# Mutations in a Helical Minibinder Against a Cupin-Domain Protein

The target is a cupin type-2 domain-containing protein from Pseudomonadota.

Target sequence: MAESLSKSTASAGDAATDASPTKFSHVRPQDTAFVDQGLRDFFLYRDLGIAEATGGKLLVQLVKANQPPEQGTGWHRHEAQFHVVLMLKGWARFMYEDKETLVATGDCVHQRPGITHFLFDYSPDMEYLEIVGPADFGTVGVEGPCAVPAVTPWPADRDAA

Starting binder sequence: NSNPNYSRDEQMFIALARAARKYLRAMKKAEKEKDGKKRQELKDKAWAKFMKRLQQIFDRYLQ

Predicted structure:
Amino acid sequence: MAESLSKSTASAGDAATDASPTKFSHVRPQDTAFVDQGLRDFFLYRDLGIAEATGGKLLVQLVKANQPPEQGTGWHRHEAQFHVVLMLKGWARFMYEDKETLVATGDCVHQRPGITHFLFDYSPDMEYLEIVGPADFGTVGVEGPCAVPAVTPWPADRDAA
Amino acid sequence: NSNPNYSRDEQMFIALARAARKYLRAMKKAEKEKDGKKRQELKDKAWAKFMKRLQQIFDRYLQ
């Protein structure tokens, strides 16, 4: 007896047998919190469930300022095949190779594979969305091609936005 | 298209940037709402649309 209740559209070649373990994921703001257990201790990180949902193909997380910029990230590169930064609040100053780049709210940055960079300065309200593939990318400290500009001191509490 | 990886990656970046801009516009509009409960509902809706759009972009460009 055929199951007449099936609403599958697989009859049109929509079979999912070759599908990865990619899952639907919907993470609301109240479902997670910013935590201090990410790559940099001066940032807070909020996982959005995409690494698990994609079986490790992508890490998608929010990154926000936690502590003032002192040493920054140092010169480094990521062992990543895809890396995008979408600035959602505030700003950050990066060195990409020997070029200073101000990344402001609304900017989208493609960090090409292997680019040497240094996040050295950021606003107190900095928050960006980071998309990286694979999710378990490595990070390697390197010597940089040049000196890094001075950081911007954070203002007193009455000047904080 | 002589280098599909570059074209596909560029299209993906453009889609992500557009999604982020739409989210930011919706958040800015939500901040204008004076009722705190309704303002939070608008923010939650904007976030949900943003995440859904990201999933659609990932599905399109990571196959």
């Amino acid at each position: 007896m055929a199951e007449s209740l099936s609403k599958s559209t697989a009859s049109a070649g929509d079979a999912a047998t070759d599908a990865s373990p990619t899952k639907f994921s919907h993470v609301r703001p109240q479902d997670t919190a910013f935590v201090d257990q990410g790559l940099r201790d001066f940032f807070l990180y909020r996982d959005l469930g995409i690494a698990e949902a994609t079986g490790g193909k992508l890490l998608v997380q929010l990154v926000k300022a936690n502590q003032p910029p002192e040493q920054g990230t140092g010169w480094h590169r990521h062992e990543a095949q895809f890396h995008v930064v979408l600035m959602l609040k505030g700003w950050a100053r990066f060195m990409y190779e020997d070029k200073e780049t101000l990344v402001a709210t609304g900017d989208c940055v493609h960090q090409r594979p292997g680019i040497t960079h240094f996040l050295f300065d950021y606003s107190p309200d900095m928050e960006y969305l980071e998309i990286v593939g694979p999710a378990d990318f490595g990070t390697v400290g390197v010597e940089g091609p040049c000196a890094v500009p001075a950081v911007t001191p954070w203002p007193a509490d009455r000047d904080a936005a | 298209n002589s280098n599909p990886n570059y074209s596909r990656d560029e299209q993906m970046f453009i889609a992500l940037a557009r999604a982020a801009r739409k989210y930011l516009r919706a958040m800015k509009k939500a901040e204008k709402e004076k009722d705190g409960k309704k303002r939070q509902e608008l923010k939650d809706k904007a976030w949900a649309k943003f995440m859904k759009r990201l999933q659609q972009i990932f599905d399109r460009y990571l196959q």

Every structure and every change in binding described here was computed, the changes being read from how a structure prediction model scored each variant's interface; nothing was measured in the laboratory.

1. The first round took the starting design as its template, the design on which a mutation is made, and introduced Asp9Asn in the binder's first helix. The mutant scores above the template, a plain predicted gain. Asp9 had made no steady contact with the target. Asn9 formed a side-chain hydrogen bond to the backbone of the target's Gln81 and packed against its Phe82. Elsewhere, the binder's Leu62 gained a contact with the target's Lys57. The neutral amide probably suits this spot better than a charged carboxylate. Asn9 was carried forward into the template.

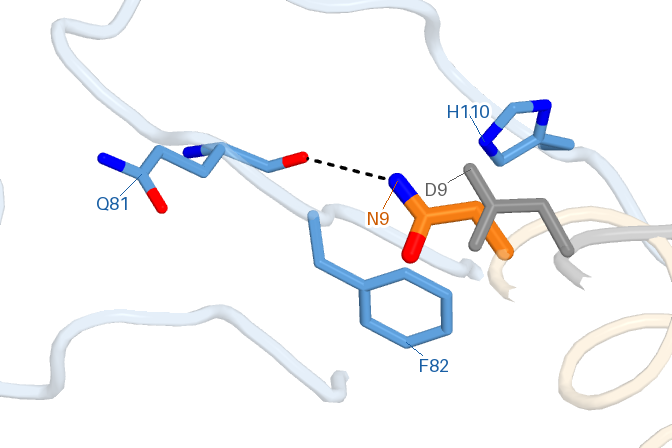
Asp9Asn in close-up, with the old side chain in gray, the new one in orange and the target's Gln81, Phe82 and His110 in blue. In every panel, a dashed line is a polar contact in that particular model; the text follows the consensus of the predictions, so the two can differ.

2. Leu16Ile, also in helix 1, was made on the Asn9 template. It is expected to be a weaker binder, and the template stayed as it was. Leu16 had packed against the target's Phe82, Val84 and Ile131; Ile16 kept Phe82 and Ile131 but lost Val84. Leu24 of the binder picked up Gly106, which did not make up the difference. The two side chains are equally large and equally greasy, so the likely issue is shape: isoleucine branches closer to the backbone and seems to reach this surface less well.

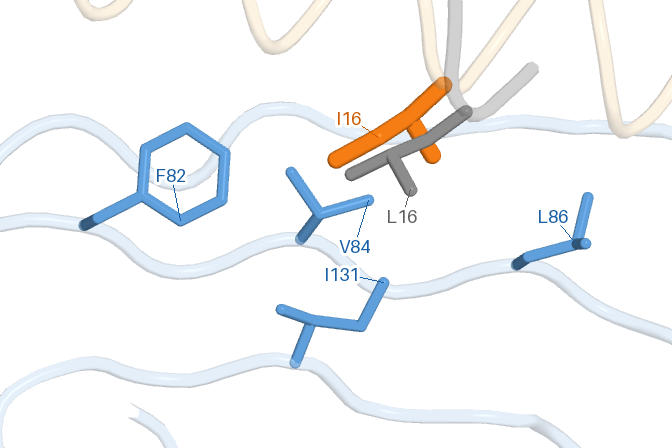
Leu16Ile in close-up, with the target's Phe82, Val84, Leu86 and Ile131.

3. Ala17Leu followed, one position along the same helix. Predicted affinity decreases sharply, and the mutation was dropped. In the template, the small Ala17 sat against the target's Cys108. With leucine there, the model no longer placed the binder with any confidence, so the new side chain's contacts cannot be read. A reasonable inference is that the helix runs close to the target at this point and leaves little space for a bulkier residue.

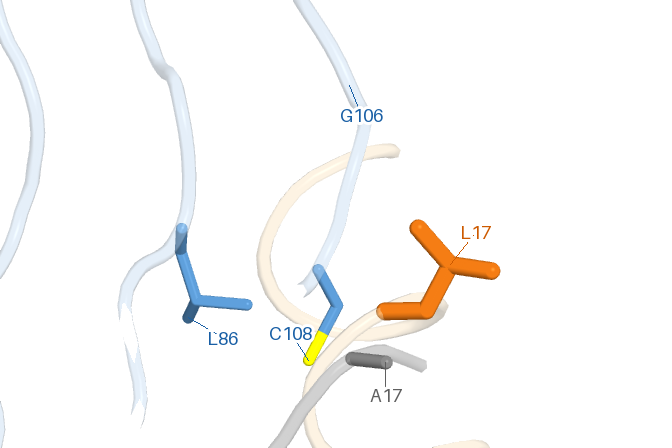
Ala17Leu in close-up, with the target's Leu86, Gly106 and Cys108.

4. Ser2Asp changed the loop at the binder's N-terminus. The mutant scores level with the template, which was kept. Neither Ser2 nor Asp2 made a steady contact with the target, so adding a negative charge here had no partner to help or to hinder. That fits the flat result.

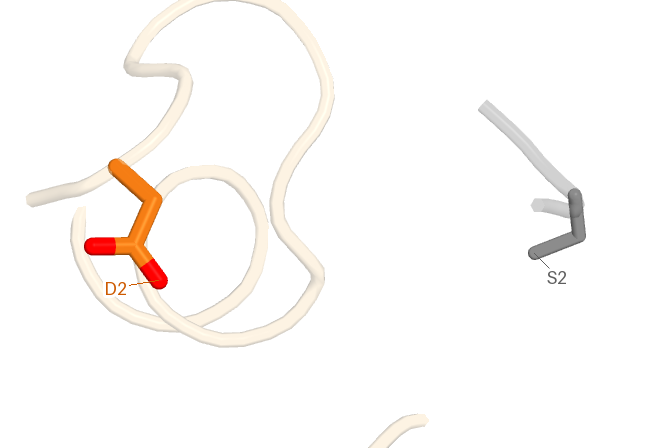
Ser2Asp in close-up, with the old binder laid onto the new pose; no target residue is close enough to be drawn.

5. Phe58His moved attention to helix 2. It brought a large predicted loss and was not carried forward. Phe58 had packed against four greasy target residues, Ile50, Leu58, Val60 and Ile131. The histidine variant gave no dependable pose, so its own contacts remain unknown. Histidine is also a ring, but a smaller and more polar one, and it is probably a poor replacement in such oily surroundings.

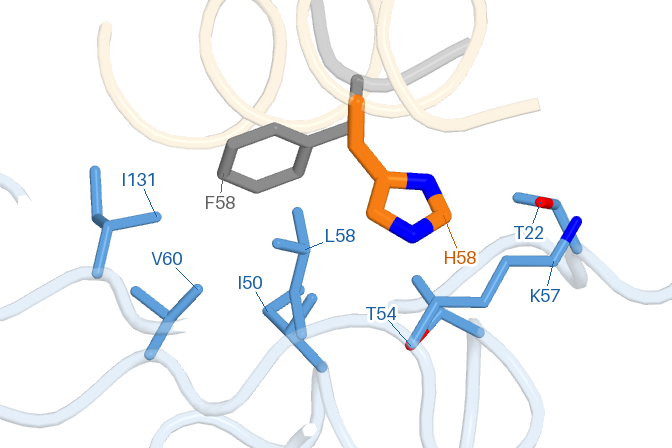
Phe58His in close-up, with the variant laid onto the earlier design's pose and the target's Thr22, Ile50, Thr54, Lys57, Leu58, Val60 and Ile131.

6. Leu24Phe, back in helix 1, scores below the template, which therefore stayed unchanged. The contacts alone would not have suggested this. Leu24 had touched only the target's Leu88, whereas Phe24 packed against Leu86, Leu88, Thr105 and Gly106. Among its neighbors in the binder, Trp47 exchanged the target's Leu48 for Leu88, and Phe50 gained Leu86. More contact came with weaker predicted binding, and the contact list does not explain why.

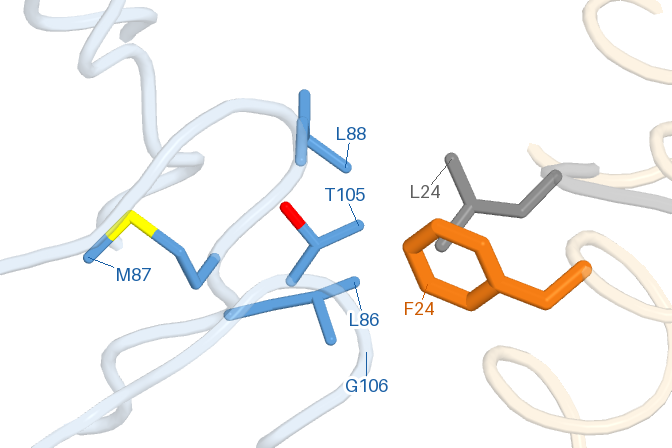
Leu24Phe in close-up, with the target's Leu86, Met87, Leu88, Thr105 and Gly106.

7. Gln55Met, in helix 2, is expected to be a stronger binder, and Met55 joined Asn9 in the template. Gln55 had made only glancing contact with the target's Lys23, Phe24, Ser25 and Ile50. Met55 packed firmly against Thr22 and Ile50. Nearby, the binder's Asp59 now formed hydrogen bonds to the target's Ser20 and to the backbone of Thr22, and also rested on Pro21. A flexible, greasy side chain probably suits the ground beside Ile50 better than a polar amide does.

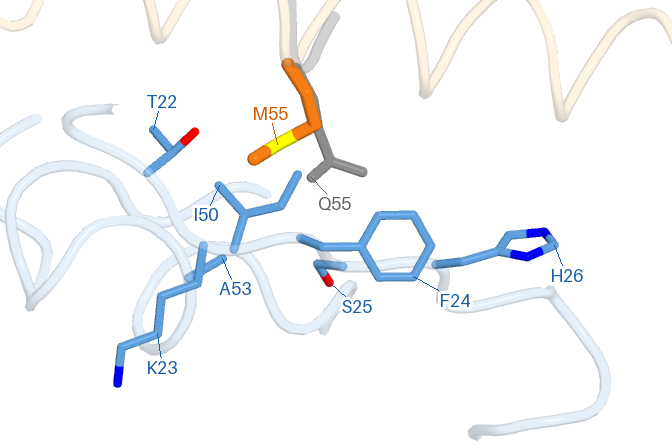
Gln55Met in close-up, with the target's Thr22, Lys23, Phe24, Ser25, His26, Ile50 and Ala53.

8. Tyr23Phe removed a single hydroxyl group from helix 1. The predicted loss is large, and Tyr23 was retained. Tyr23 had packed against the target's Leu88, something phenylalanine should also be able to do, yet the variant yielded no reliable pose. The template showed no hydrogen bond from Tyr23 to the target, so the contacts leave this result unexplained.

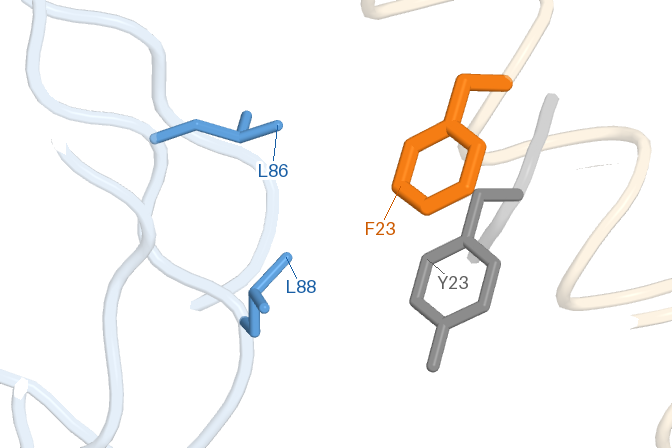
Tyr23Phe in close-up, with the target's Leu86 and Leu88.

9. Leu62His lay in the loop at the binder's C-terminal end. Predicted affinity decreases greatly, and the template was left alone. Leu62 had packed against the target's Thr54, Lys57 and Leu58, while its backbone made a hydrogen bond to Lys57. No trustworthy pose came back for His62, so it is unknown which of these contacts survived. The more polar histidine is probably a weaker partner for Leu58.

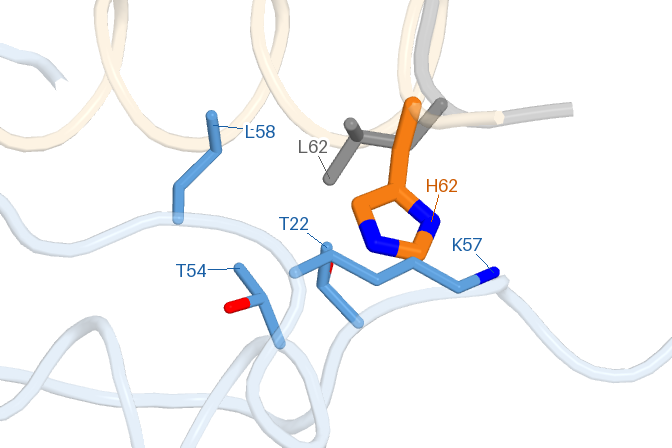
Leu62His in close-up, with the variant laid onto the earlier design's pose and the target's Thr22, Thr54, Lys57 and Leu58.

10. Asp59Lys reversed a charge near the end of helix 2. It scores far below the template and was set aside. Asp59 had formed hydrogen bonds to the target's Ser20 and Thr22, including one to the backbone of Thr22, and had packed against Pro21 and Thr22. Lys59 held no steady contact with the target at all, and Leu62 of the binder lost Thr54 and Lys57. Swapping a short negative side chain for a long positive one probably cost the binder this hydrogen-bonded anchor.

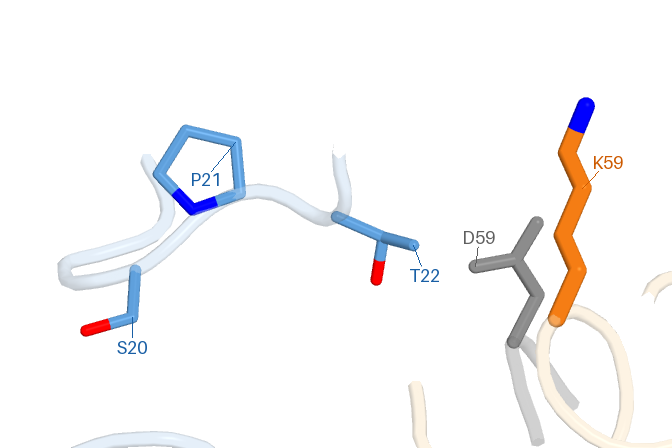
Asp59Lys in close-up, with the target's Ser20, Pro21 and Thr22.

11. Phe50Tyr, also in helix 2, added one hydroxyl group. A large drop in affinity is predicted, so Phe50 stayed. It had packed against the target's Leu129. The tyrosine variant had no pose that could be relied on, which hides what the new group met. One possible reading is that a polar hydroxyl is poorly accommodated beside this greasy residue.

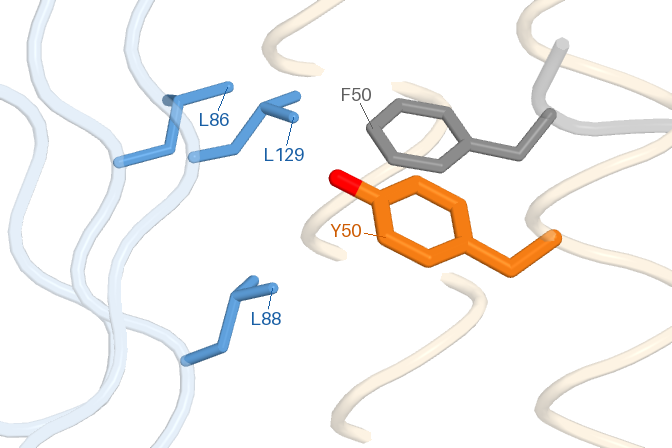
Phe50Tyr in close-up, with the target's Leu86, Leu88 and Leu129.

12. Ala20Phe put a large aromatic ring in the middle of helix 1. The mutant scores above the template, and Phe20 was carried forward alongside Asn9 and Met55. Ala20 had reached only the target's Leu86. Phe20 covered Leu86, Met87, Leu88, Gly106 and Cys108. Some neighboring contacts were given up: Tyr23 and Leu24 both left Leu88, and Trp47 left Leu48. The broad greasy contact of the new ring probably outweighs them.

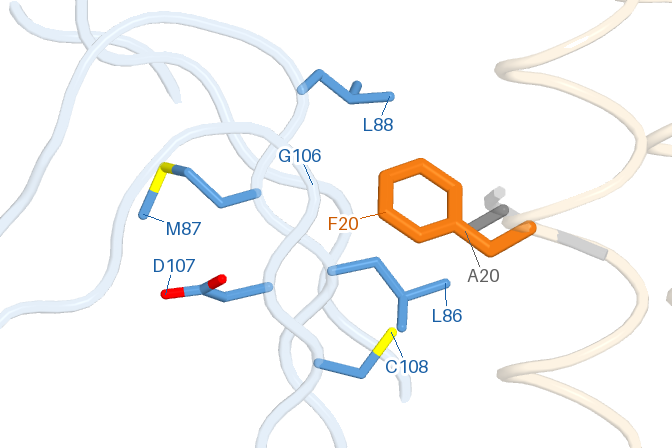
Ala20Phe in close-up, with the target's Leu86, Met87, Leu88, Gly106, Asp107 and Cys108.

13. Asn9Leu returned to the position changed in the first round. It is expected to be a weaker binder than the template, which kept Asn9. Leu9 still packed against the target's Phe82, but it could not keep the side-chain hydrogen bond to the backbone of Gln81. The binder's Leu16 also lost Val84. Greasy contact with Phe82 does not seem to be enough here without the polar link.

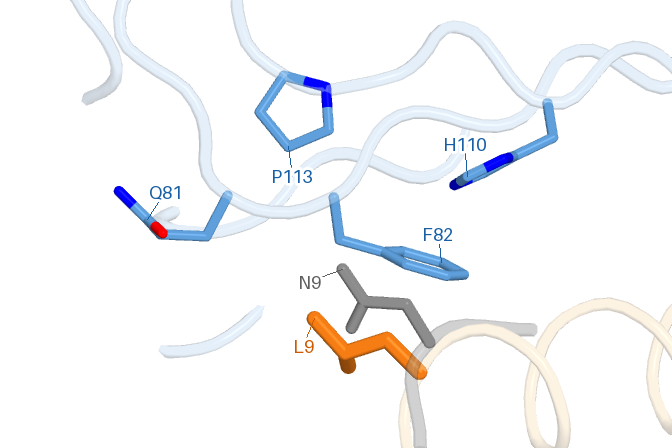
Asn9Leu in close-up, with the target's Gln81, Phe82, His110 and Pro113.

14. Phe13Gln replaced an aromatic residue of helix 1 with a polar one. The result was a large predicted loss, and the template did not change. Phe13 had packed against the target's Val84, Cys108, Val109 and His110; Gln13 kept only His110. Phe20 of the binder lost Cys108, while Met51 gained Leu48. The polar amide is probably a poor substitute for a broad greasy ring on this patch.

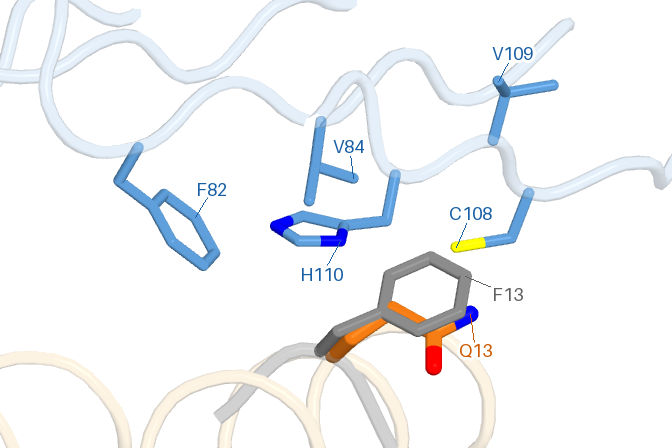
Phe13Gln in close-up, with the target's Phe82, Val84, Cys108, Val109 and His110.

15. Asn9Thr tried a smaller polar side chain at position 9. Predicted affinity decreases, and Asn9 was kept once more. Like leucine before it, Thr9 packed against the target's Phe82 but made no hydrogen bond to the backbone of Gln81. Threonine is polar too, so polarity alone does not appear to be sufficient; its shorter side chain may not reach.

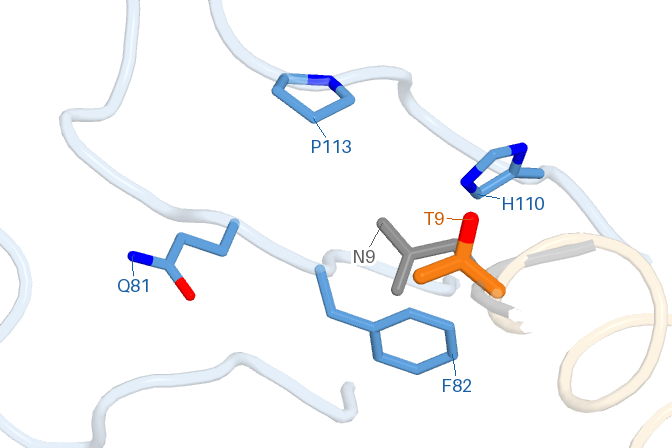
Asn9Thr in close-up, with the target's Gln81, Phe82, His110 and Pro113.

16. Phe13Lys placed a positive charge where glutamine had been tried. It scores far below the template and was not adopted. Lys13 held on to the target's Val84 and His110 but lost Cys108 and Val109. Again the binder's Phe20 came away from Cys108, though Trp47 gained Leu88. A charged side chain is probably costly to bury against this largely greasy patch.

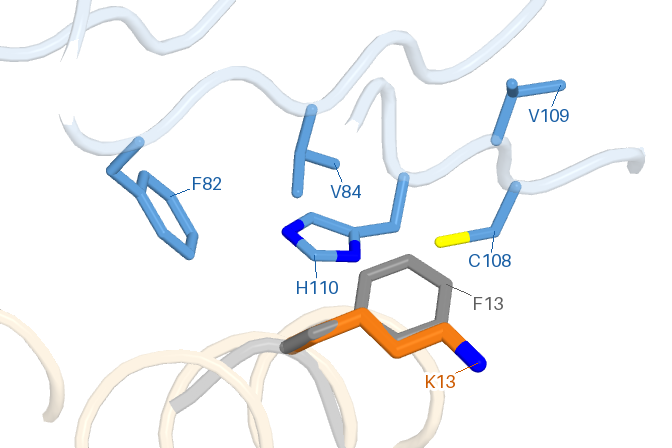
Phe13Lys in close-up, with the target's Phe82, Val84, Cys108, Val109 and His110.

17. Met55Leu compared two greasy side chains in helix 2. A plain loss is predicted, and Met55 remained. Leu55 kept the target's Ile50 but exchanged Thr22 for Ser25. Since both residues are hydrophobic, the longer, more flexible methionine may simply fit this site better.

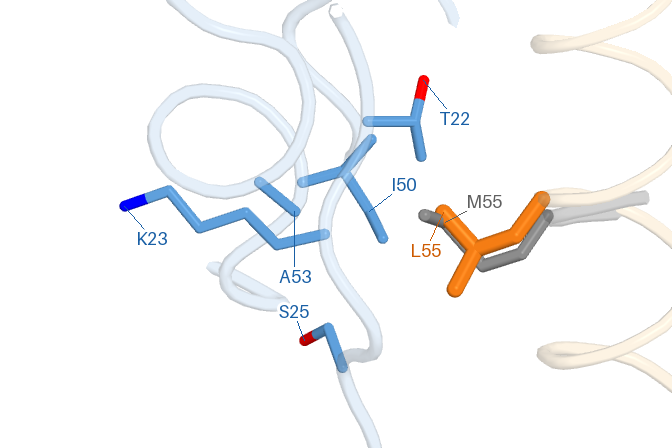
Met55Leu in close-up, with the target's Thr22, Lys23, Ser25, Ile50 and Ala53.

18. Phe58Lys revisited the position where histidine had been tried. Predicted binding falls steeply, and Phe58 was retained. In the template it still packed against the target's Ile50, Leu58, Val60 and Ile131. The lysine variant could not be placed with confidence, so its contacts are unknown. A positive charge is probably unwelcome among these four greasy residues.

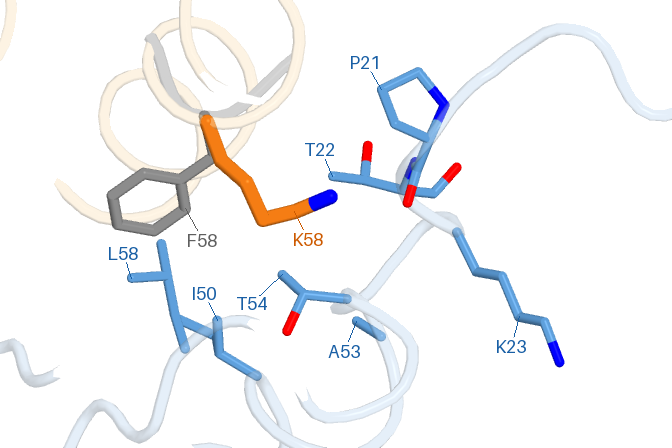
Phe58Lys in close-up, with the variant laid onto the earlier design's pose and the target's Pro21, Thr22, Lys23, Ile50, Ala53, Thr54 and Leu58.

19. Met12Phe exchanged one greasy residue of helix 1 for a larger, aromatic one. No real change in affinity is predicted, and the template was kept. Met12 had packed against the target's Phe82; Phe12 kept that contact and added Leu58. Trp47 of the binder gained Pro29, but Met55 lost Ile50. These gains and losses may roughly cancel.

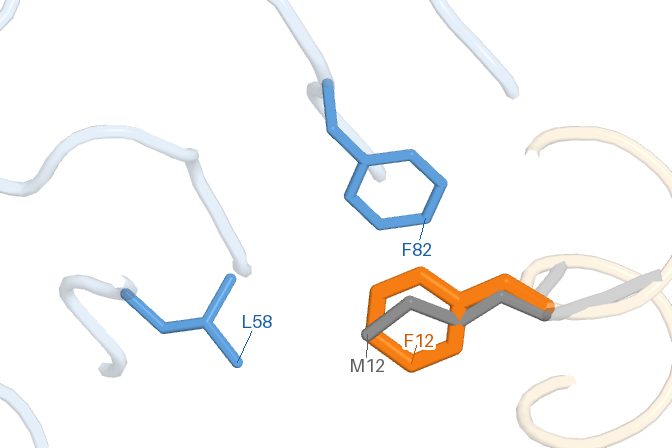
Met12Phe in close-up, with the target's Leu58 and Phe82.

The best design overall was therefore the template formed in round 12, which carries Asp9Asn, Gln55Met and Ala20Phe. It scores far above the starting design, and its predicted interface is confident.

Final binder sequence: NSNPNYSRNEQMFIALARAFRKYLRAMKKAEKEKDGKKRQELKDKAWAKFMKRLMQIFDRYLQ

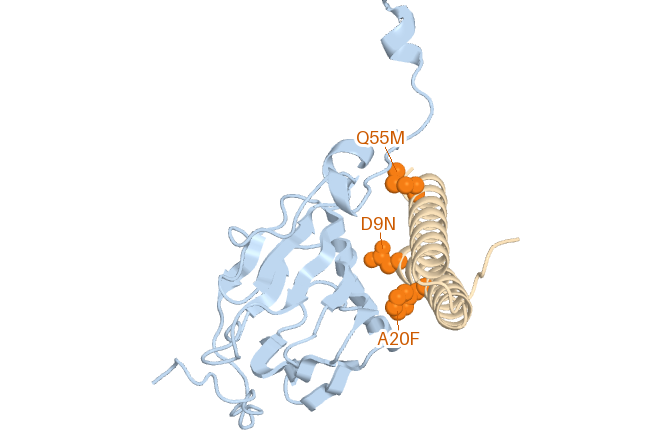
The whole final complex, with the target in pale blue, the binder in pale orange and the side chains that differ from the start as orange spheres.

## What this target wants from a binder

The predictions favor two helices that lay a mostly greasy face on the target, with a few well-placed polar contacts at its edges. In helix 1, position 13 calls for a broad aromatic side chain against Val84, Cys108, Val109 and His110; both polar replacements lost heavily. Position 20 gained from phenylalanine, which spreads over Leu86 to Leu88, Gly106 and Cys108. Position 16 favors leucine over isoleucine, and position 17 is best kept small. Position 12 tolerates either methionine or phenylalanine.

In helix 2, position 58 needs a greasy aromatic residue among Ile50, Leu58, Val60 and Ile131, since histidine and lysine both fared badly. Phenylalanine is favored over tyrosine at position 50, beside Leu129, and methionine over glutamine or leucine at position 55, near Thr22 and Ile50. In the loop that follows, leucine at position 62 is preferred to histidine.

Two polar positions stand out. Asparagine at position 9 pairs with the backbone of Gln81, and neither leucine nor threonine kept that bond. Aspartate at position 59 bonds to Ser20 and Thr22, and lysine there lost every steady contact.

The patterns to avoid are charged or polar side chains in the greasy center and extra bulk at position 17. Two cautions remain. Position 23 strongly favored tyrosine over phenylalanine for reasons the contacts do not show, and phenylalanine at position 24 touched more of the target yet scored lower. Contact count alone is thus an unreliable guide, and all of these preferences await experimental testing.